# Reading a nanobody's grip on a YciI family protein, one mutation at a time

The surface at stake here is a mix of helix and loop: positive charge on one side, a small greasy patch on the other, and glycine-rich loops between them. It belongs to a YciI family protein from Leucobacter aridicollis, and the binder covering it is a nanobody of 120 residues. Everything below, structures and outcomes alike, was computed by a structure prediction model; nothing was measured in an assay.

Target sequence: MDQPAQKSNLMHILRLEYTGAESEAEPHITGHVDYLERNHARGVFLISGQTVPTEHGGVIIATGVSRREIEAISQTDPFVVAGVGRYTVTTFECGRVSSAVAL

Starting binder sequence: QVQLQESGGGLVQPGGSLRLSCAASGSTISTYLLGWYRQDPGKGRELVALINTEGDTSYAGSVKGRFTISRDNAKNTVYLEMSSLKPEDTAVYYCNALRVDDDGTEYDFWGQGTQVTVSS

This is the structural model for those sequences.
């Protein structure tokens, strides 16, 4: 018997912070960018960018997966694997969306 | 290792319906995030729909309300029900299975694709 489809309104904010100096992440930037590009192509990452100023890390907005799944995905980040970055995840129900945003 | 095989594609008139199936072998899909993607010749693949291990779904805006993804873990199969088909839905449709283990290892498998053509 087919499992019925369920609509998901969950979104996740992934807040990346450096564990030390921003420069310590430099050797891992290429892998980090690949990780971002792959997950954007999967449709899981919708928006990502560096903080302003950049030493405070980055932000990713994600969808289409559970809290547990997005936490597992975040652990694939080469910054995390190398110990130069870590994530805090906030999960929320998407309530209001401007008509200017295509979700 | 998971092996995926899509079926159910074909030629259909605008406004018509098709049901795509993706049968998995080699391992159970119960722990995988499953998805359907589509690709026009010469372009990149685009997300159509996702269904996670808990059954939550996500859809591209262009197909929302017309397409439904579902999973049947007992049959090791993921489905895409397509209705109100339009010529712009013409593409090769691929299924995908992704699992990320606690140690960060990714298992990411793709099918070979099935052609959907929407034309008079």
């Amino acid at each position: 018997m087919d499992q019925p489809a369920q609509k998901s309104n969950l979104m996740h904010i992934l807040r990346l912070e450096y564990t030390g100096a921003e420069s310590e992440a430099e050797p891992h930037i290429t892998g980090h960018v690949d990780y971002l590009e792959r997950n954007h192509a999967r449709g899981v990452f919708l928006i990502s960018g560096q903080t302003v100023p950049t030493e405070h890390g980055g932000v990713i907005i994600a969808t289409g997966v559970s809290r547990r799944e997005i936490e597992a995905i975040s652990q694939t980040d080469p910054f995390v694997v190398a110990g130069v970055g870590r994530y805090t995840v906030t999960t929320f129900e998407c309530g209001r969306v401007s008509s200017a945003v295509a979700l | 290792q998971v092996q995926l095989q899509e079926s159910g594609g074909g030629l259909v008139q605008p406004g018509g319906s098709l049901r795509l199936s993706c049968a998995a072998s080699g391992s159970t899909i119960s722990t995988y995030l499953l998805g359907w993607y589509r690709q026009d010749p010469g372009k990149g693949r685009e997300l159509v729909a996702l269904i996670n291990t808990e059954g939550d779904t996500s859809y591209a805006g262009s197909v929302k309300g017309r397409f439904t993804i579902s999973r049947d873990n007992a049959k090791n199969t993921v489905y895409l029900e397509m209705s109100s088909l339009k010529p712009e839905d013409t593409a090769v449709y691929y299924c995908n299975a992704l699992r990320v283990d606690d140690d960060g290892t990714e298992y990411d498998f793709w099918g070979q694709g099935t052609q959907v053509t929407v034309s008079s």

On the target, helices supply R38, A41 and R42, along with E69, A72, I73 and T76. Loops add K7, S8, G43, V44, the stretch from T63 to S66, and L103. In the starting model, the binder's CDR3 met the arginines through E106 and D108, while its V100 lay against A72, I73 and T76. CDR2 reached E69 through N52 and T53, and L33 in CDR1 covered V65. Each variant below was built on the parent, meaning the best design up to that point.

1. The binder bearing L50→H and D108→Y was predicted to engage the target far less tightly than the parent did, so the parent stayed as it was. L50, in CDR2, had only light contact with the target's R42, V44 and G64, while D108, in CDR3, formed a salt bridge with R42. The model found no reliable placement for the variant, so its new contacts can't be read. Swapping an acid for a neutral tyrosine opposite an arginine gives up a charge pair, which may have hurt, but the two mutations came together and neither can be blamed alone.

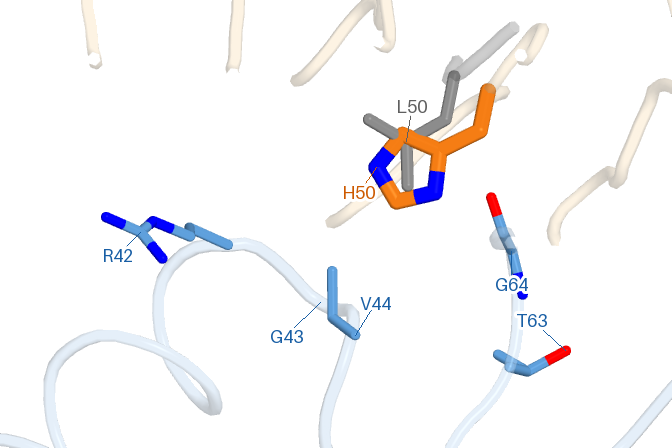
Close-up of L50→H near the target's R42, G43, V44, T63 and G64, with the old side chain in gray, the new one in orange and the target's residues in blue. In every panel, a dashed line is a polar contact in that particular model; some don't hold up in repeat predictions, and the text doesn't count them.

2. With L50→V, the predicted hold of the binder on the target loosened greatly, and the parent was kept. This was the same CDR2 position, now changed by itself. Leucine's light touch on R42, V44 and G64 gave way to a variant the model could not place with confidence. Valine is just as greasy as leucine but smaller, so the likely trouble is lost reach into a spot that was already thinly filled.

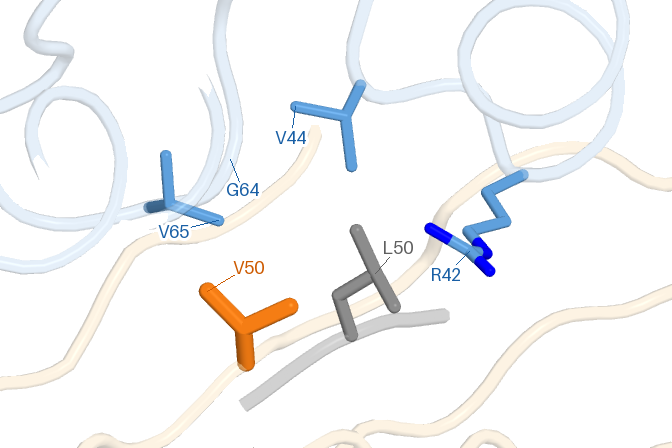
Close-up of L50→V near the target's R42, V44, G64 and V65.

3. In this model, L33→E appeared to leave the binder much worse at binding the target, and the mutation was dropped. L33 sits in CDR1, where it packed against the target's V65, one greasy side chain on another. Glutamate brings a negative charge to that contact, and valine offers nothing to pair with it. That mismatch probably explains the result, although the variant had no trustworthy pose in which to check it.

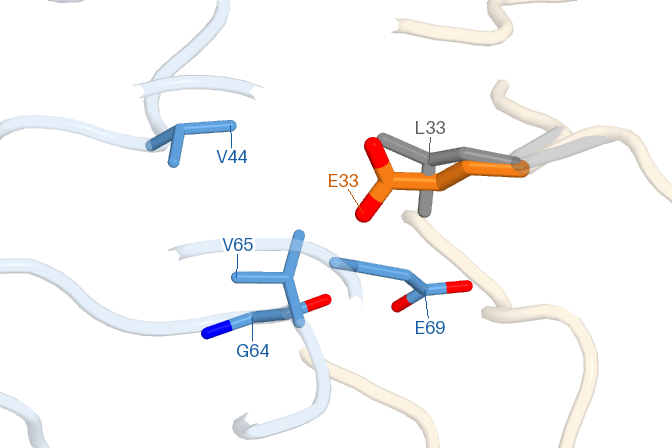
Close-up of L33→E, laid onto the earlier design's pose, near the target's V44, G64, V65 and E69.

4. Entry — V100→T, binder against the target: a predicted regression from the parent, which was retained. V100, in CDR3, had rested on the target's A72, I73 and T76. In the variant the pose was different: T100 packed against V65 and hydrogen-bonded to S66, to the backbone of S66 and to E69, with its own backbone also bonding to E69. The count of polar contacts went up, yet the prediction got worse. Threonine is close to valine in size but more polar, so it was probably less suited to the greasy patch valine had covered.

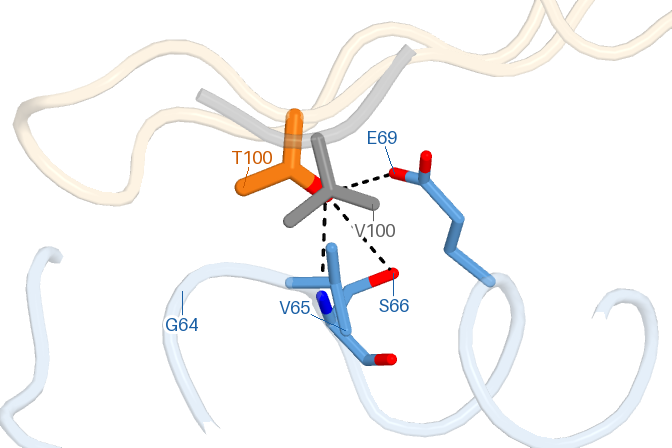
Close-up of V100→T, with the old binder laid onto the new pose, near the target's G64, V65, S66 and E69.

5. For this binder, L98→F was predicted to help binding, and the mutation was carried forward into a new parent. Position 98 is in CDR3. Leucine there had packed against the target's R42 alone; phenylalanine covered both R42 and I73. The larger aromatic ring plausibly gains by spanning the two. The change had side effects: E106 picked up a hydrogen bond to T76 but lost its salt bridge with R42, and N52 no longer packed against E69.

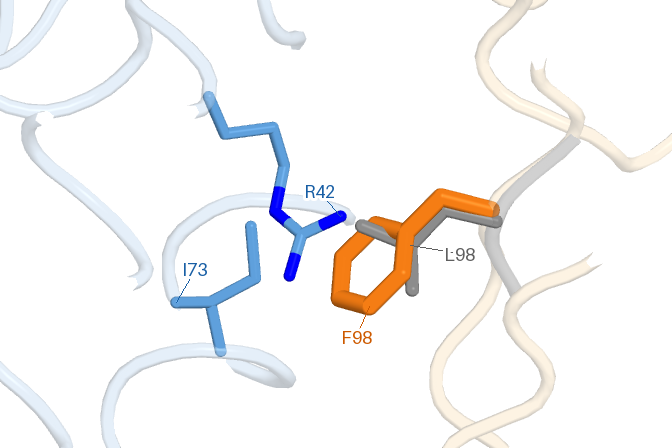
Close-up of L98→F near the target's R42 and I73.

6. E106→I, when placed in the parent, was predicted to leave binding about where it was, so it was not adopted. E106, in CDR3, had a salt bridge with the target's R38, plus a hydrogen bond and packing with T76. Isoleucine kept only the packing against T76. Losing a charge pair without a visible penalty is surprising; perhaps the greasier side chain made up for it against T76.

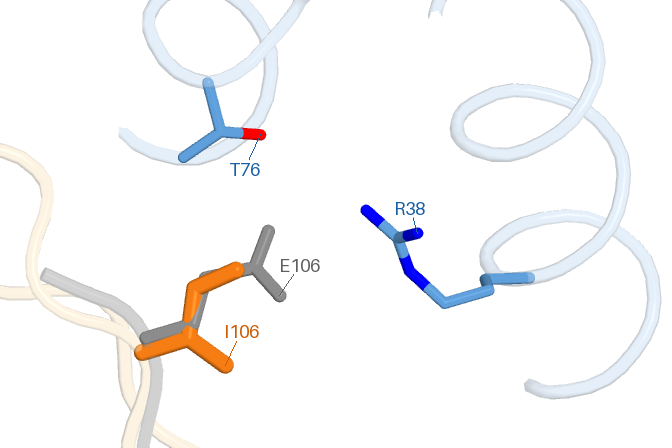
Close-up of E106→I near the target's R38 and T76.

7. The binder bearing T53→S was predicted to engage the target about as tightly as the parent did, and the parent stayed in place. T53 sits in CDR2 over the target's E69, which it met in three ways: a side-chain hydrogen bond, a backbone hydrogen bond and packing. Serine kept the side-chain bond but not the other two. Since serine carries the same hydroxyl group on a smaller side chain, that one retained bond may be enough here.

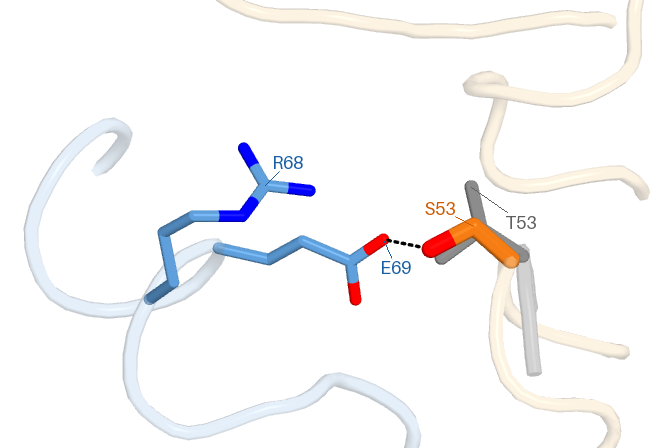
Close-up of T53→S near the target's R68 and E69.

8. With L50→Q, the predicted hold of the binder on the target loosened, and the mutation was not kept. Back at this CDR2 position, leucine had grazed the target's R42, G43 and V44; glutamine grazed only R42 and G43. Elsewhere, D56 gained a hydrogen bond to the backbone of K7 and D102 a salt bridge with R68, while Y37 lost its hydrogen bond to the backbone of R42. Glutamine's polar end is a poor partner for greasy V44, which may be why the new polar contacts did not pay off.

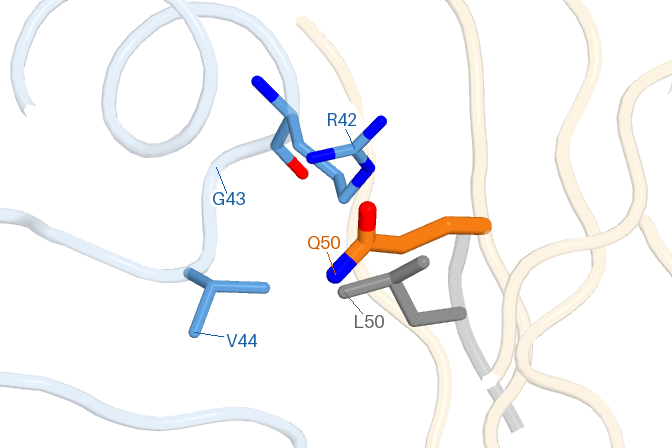
Close-up of L50→Q near the target's R42, G43 and V44.

9. In this model, T53→I appeared to leave the binder roughly no better or worse at binding the target, so the parent was unchanged. Isoleucine has no hydroxyl, and the side-chain hydrogen bond from CDR2 to the target's E69 disappeared. The backbone hydrogen bond and the packing against E69 both remained. Those two contacts may be enough to hold this edge of the interface.

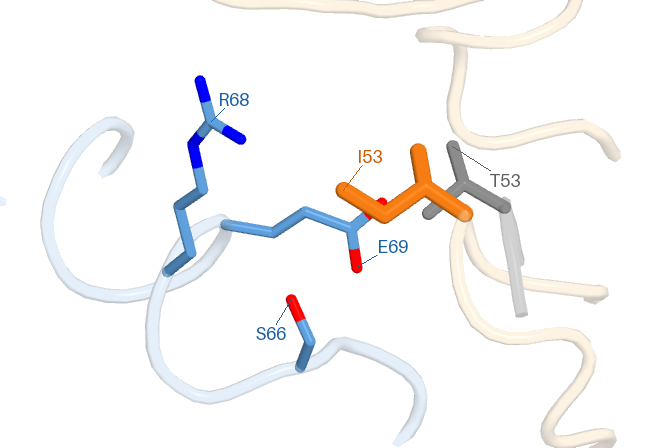
Close-up of T53→I near the target's S66, R68 and E69.

10. Entry — E54→R with F98→Y, binder against the target: a large predicted regression from the parent, which was kept. E54, in CDR2, had only a faint contact with the target's S66, whereas F98, in CDR3, packed against R42 and I73. The model settled on no dependable pose. Tyrosine adds a polar hydroxyl to a ring that had been lying on I73, and arginine reverses a charge in CDR2. Either could be at fault, and this pairing can't separate them.

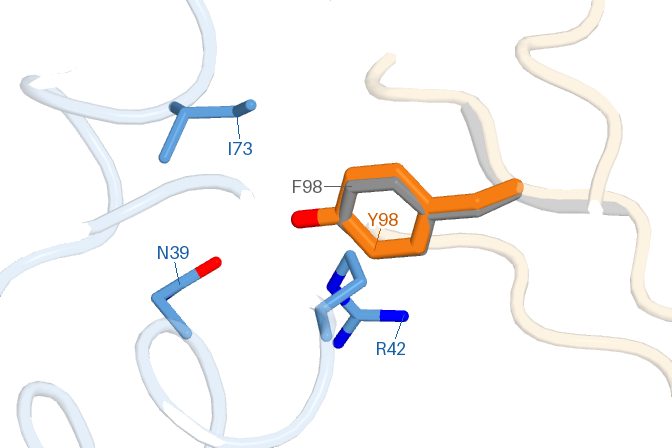
Close-up of F98→Y, laid onto the earlier design's pose, near the target's N39, R42 and I73.

11. For this binder, L50→F together with D56→N was predicted to help binding, and both mutations entered the new parent. Both lie in CDR2. Where L50 had merely skimmed the target's R42, G43 and V44, F50 packed properly against G43, V44 and G64. N56 stayed against S8, just as D56 had. N52 also gained packing against V65 and E69 and a hydrogen bond to E69. The bulkier aromatic ring probably fills the space over the glycines better, but the share owed to D56→N is unknown.

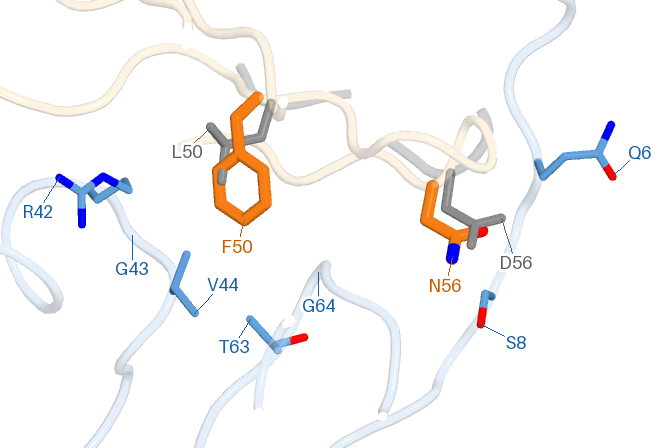
Close-up of L50→F and D56→N near the target's Q6, S8, R42, G43, V44, T63 and G64.

12. E54→Q and N56→S, when placed in the parent, were predicted to shift binding to the target strongly in the unfavorable direction, and neither was kept. In CDR2, E54 had lightly met the target's S66 and N56 had packed against S8; the replacements held no lasting contact with the target. F50 stopped packing against G43, N52 lost V65, and D102 lost its salt bridge with R68. Serine is smaller than asparagine and may not reach S8, though the two mutations can't be told apart.

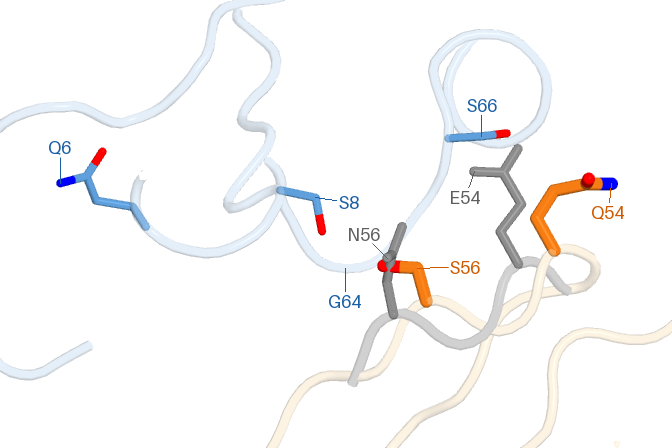
Close-up of N56→S and E54→Q near the target's Q6, S8, G64 and S66.

13. The binder bearing F50→M was predicted to engage the target less tightly than the parent did, so phenylalanine stayed. Methionine, at the same place in CDR2, still packed against the target's G43, V44 and G64. The visible loss was next door, where N52 no longer packed against V65 or E69. Methionine is greasy but not aromatic, and a flat, rigid ring may be what suits this spot.

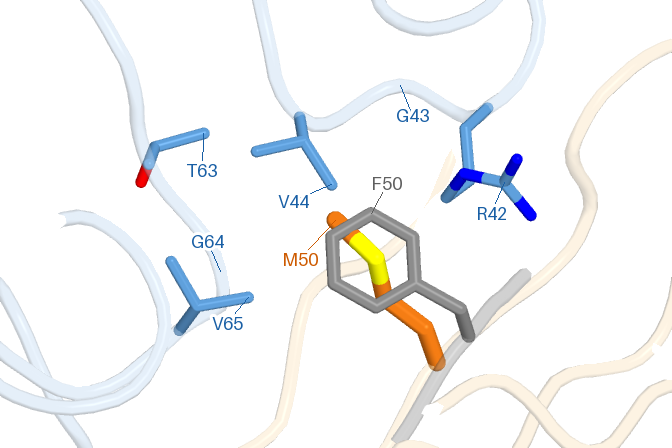
Close-up of F50→M near the target's R42, G43, V44, T63, G64 and V65.

14. With D102→Y and E106→W, the predicted hold of the binder on the target loosened greatly, and the parent was kept. Both positions are in CDR3. D102 had a salt bridge with the target's R68; E106 had one with R38, as well as a hydrogen bond and packing with T76. The variant had no pose worth reading. The pair removes two negative charges that faced arginines and adds two bulky rings, and either change may have contributed.

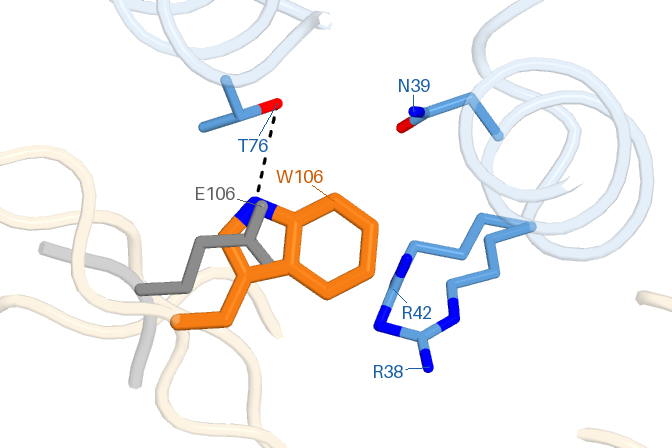
Close-up of E106→W near the target's R38, N39, R42 and T76.

15. In this model, N52→Y with F98→G appeared to leave the binder much worse at binding the target, and both were discarded. N52, in CDR2, had packed against the target's V65 and E69 and hydrogen-bonded to E69. F98, in CDR3, had covered R42 and I73. No credible pose emerged. Glycine has no side chain with which to cover anything, a likely cost, but the larger tyrosine at 52 may share the blame.

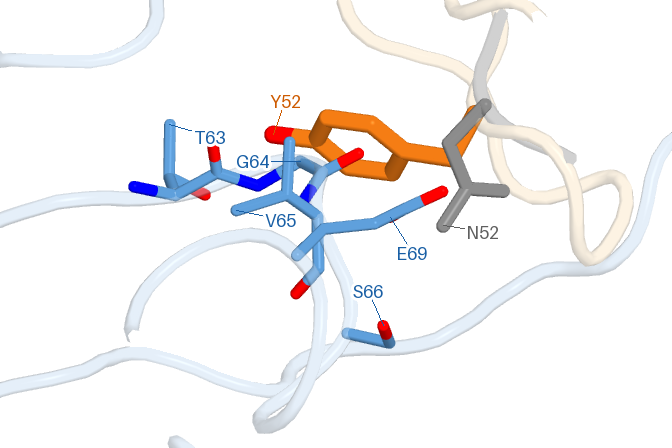
Close-up of N52→Y, laid onto the earlier design's pose, near the target's T63, G64, V65, S66 and E69.

16. Entry — S58→T, binder against the target: a predicted improvement on the parent, and the mutation was carried forward. S58 lies at the end of CDR2, where it had brushed the target's T63 and G64. T58 touched only G64, and just as lightly. The contacts therefore don't explain the gain, and threonine's extra methyl group is no more than a possible cause.

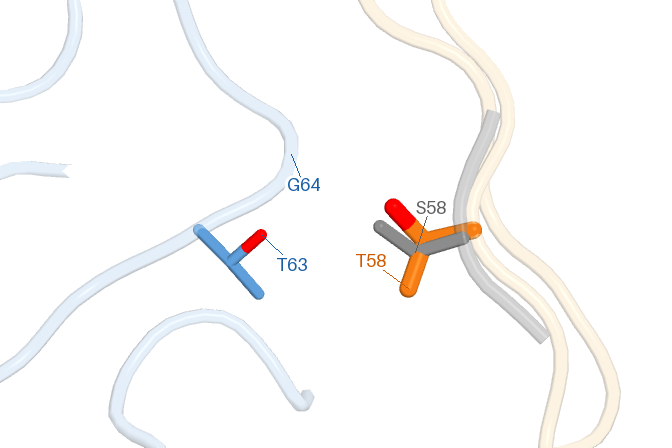
Close-up of S58→T near the target's T63 and G64.

17. For this binder, L33→V together with N52→R was predicted to hinder binding badly, so the parent stood. L33, in CDR1, had packed against the target's R42 and V65; N52, in CDR2, had held V65 and E69. The variant could not be placed reliably. Valine is smaller than leucine and would cover less, while arginine is far bulkier than asparagine even though its charge might have appealed to E69. The two effects can't be separated.

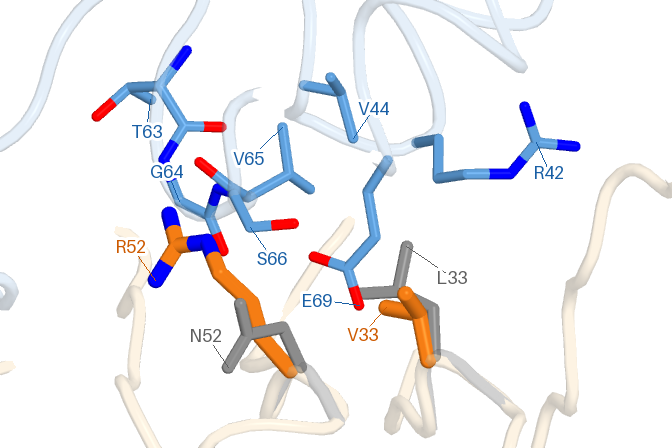
Close-up of N52→R and L33→V, laid onto the earlier design's pose, near the target's R42, V44, T63, G64, V65, S66 and E69.

18. T53→L, when placed in the parent, was predicted to leave binding to the target about where it was, and it was not adopted. Leucine gave up both hydrogen bonds to the target's E69, side-chain and backbone, and kept only the packing against it. Contact with E69 at this CDR2 position seems to matter more than its exact kind.

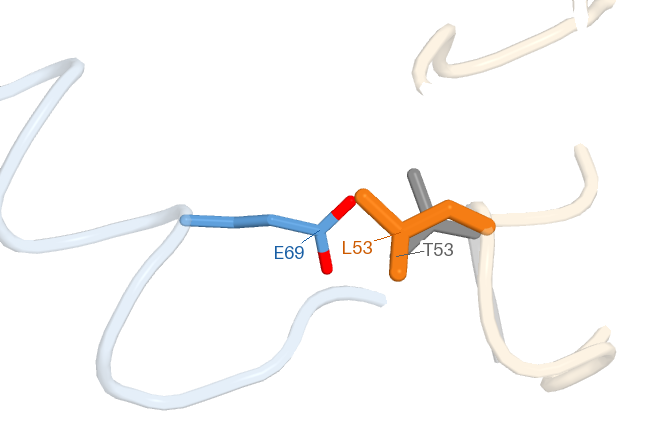
Close-up of T53→L near the target's E69.

19. The binder bearing N52→M was predicted to engage the target less tightly than the parent did, and asparagine was retained. M52 left the target's V65 and E69 for G43, V44 and G64, and the pose shifted. F50 moved from G43 to R42, L47 also packed against R42, and E54 packed against S8, while Y37 lost both its packing against R42 and its hydrogen bond to that residue's backbone. Methionine can't replace asparagine's polar link to E69, which probably explains much of this.

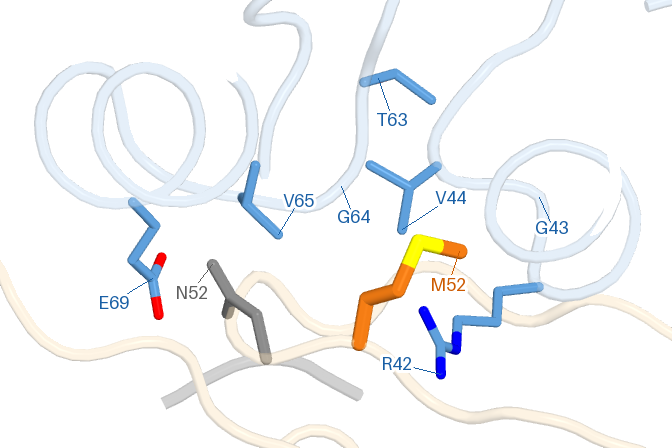
Close-up of N52→M near the target's R42, G43, V44, T63, G64, V65 and E69.

The best design overall was the parent carrying L50→F, D56→N, S58→T and L98→F. It was predicted to bind far better than the starting nanobody, and the model was confident in its interface.

Final binder sequence: QVQLQESGGGLVQPGGSLRLSCAASGSTISTYLLGWYRQDPGKGRELVAFINTEGNTTYAGSVKGRFTISRDNAKNTVYLEMSSLKPEDTAVYYCNAFRVDDDGTEYDFWGQGTQVTVSS

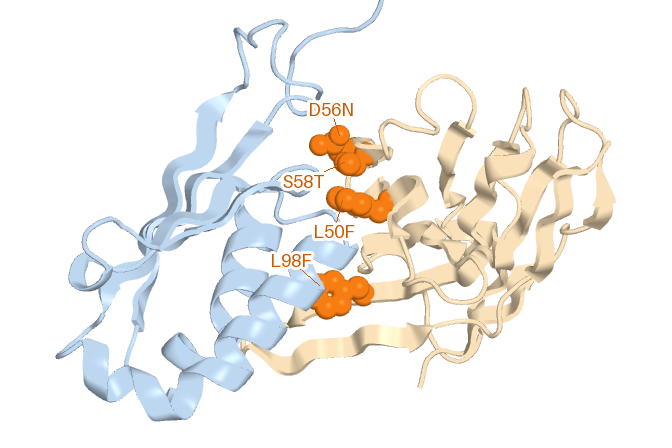
The whole final complex, with the target in pale blue, the binder in pale orange and the side chains that differ from the start shown as orange spheres.

What does this target want from a binder? The predictions favor large aromatic side chains at two places. At position 50, phenylalanine over G43, V44 and G64 fared better than methionine, and the parent's leucine fared better than valine or glutamine. The step from leucine to phenylalanine came with D56→N, so its own share is uncertain. At position 98, phenylalanine across R42 and I73 beat leucine in a clean comparison; tyrosine and glycine appeared only in poor pairings.

Greasy contacts suit V65 and the patch of A72, I73 and T76. Leucine at 33 is favored over a charged glutamate, and valine at 100 over the more polar threonine. Asparagine at 52, bonded to E69 and packed beside V65, is favored over methionine, while larger replacements there were tried only in company.

Position 53 is forgiving: serine, isoleucine and leucine all performed about like threonine, so long as something touched E69. Threonine at 58 is favored for reasons the contacts don't reveal. Asparagine at 56, against S8, is a reasonable choice that was never isolated.

Acids facing R38, R42 and R68 make chemical sense, but the evidence is thinner. E106 could become isoleucine at no clear cost, and D102 and D108 were changed only alongside other residues. The things to avoid are charge against V65, a small or polar side chain at position 50, and the assumption that more hydrogen bonds mean a better predicted binder.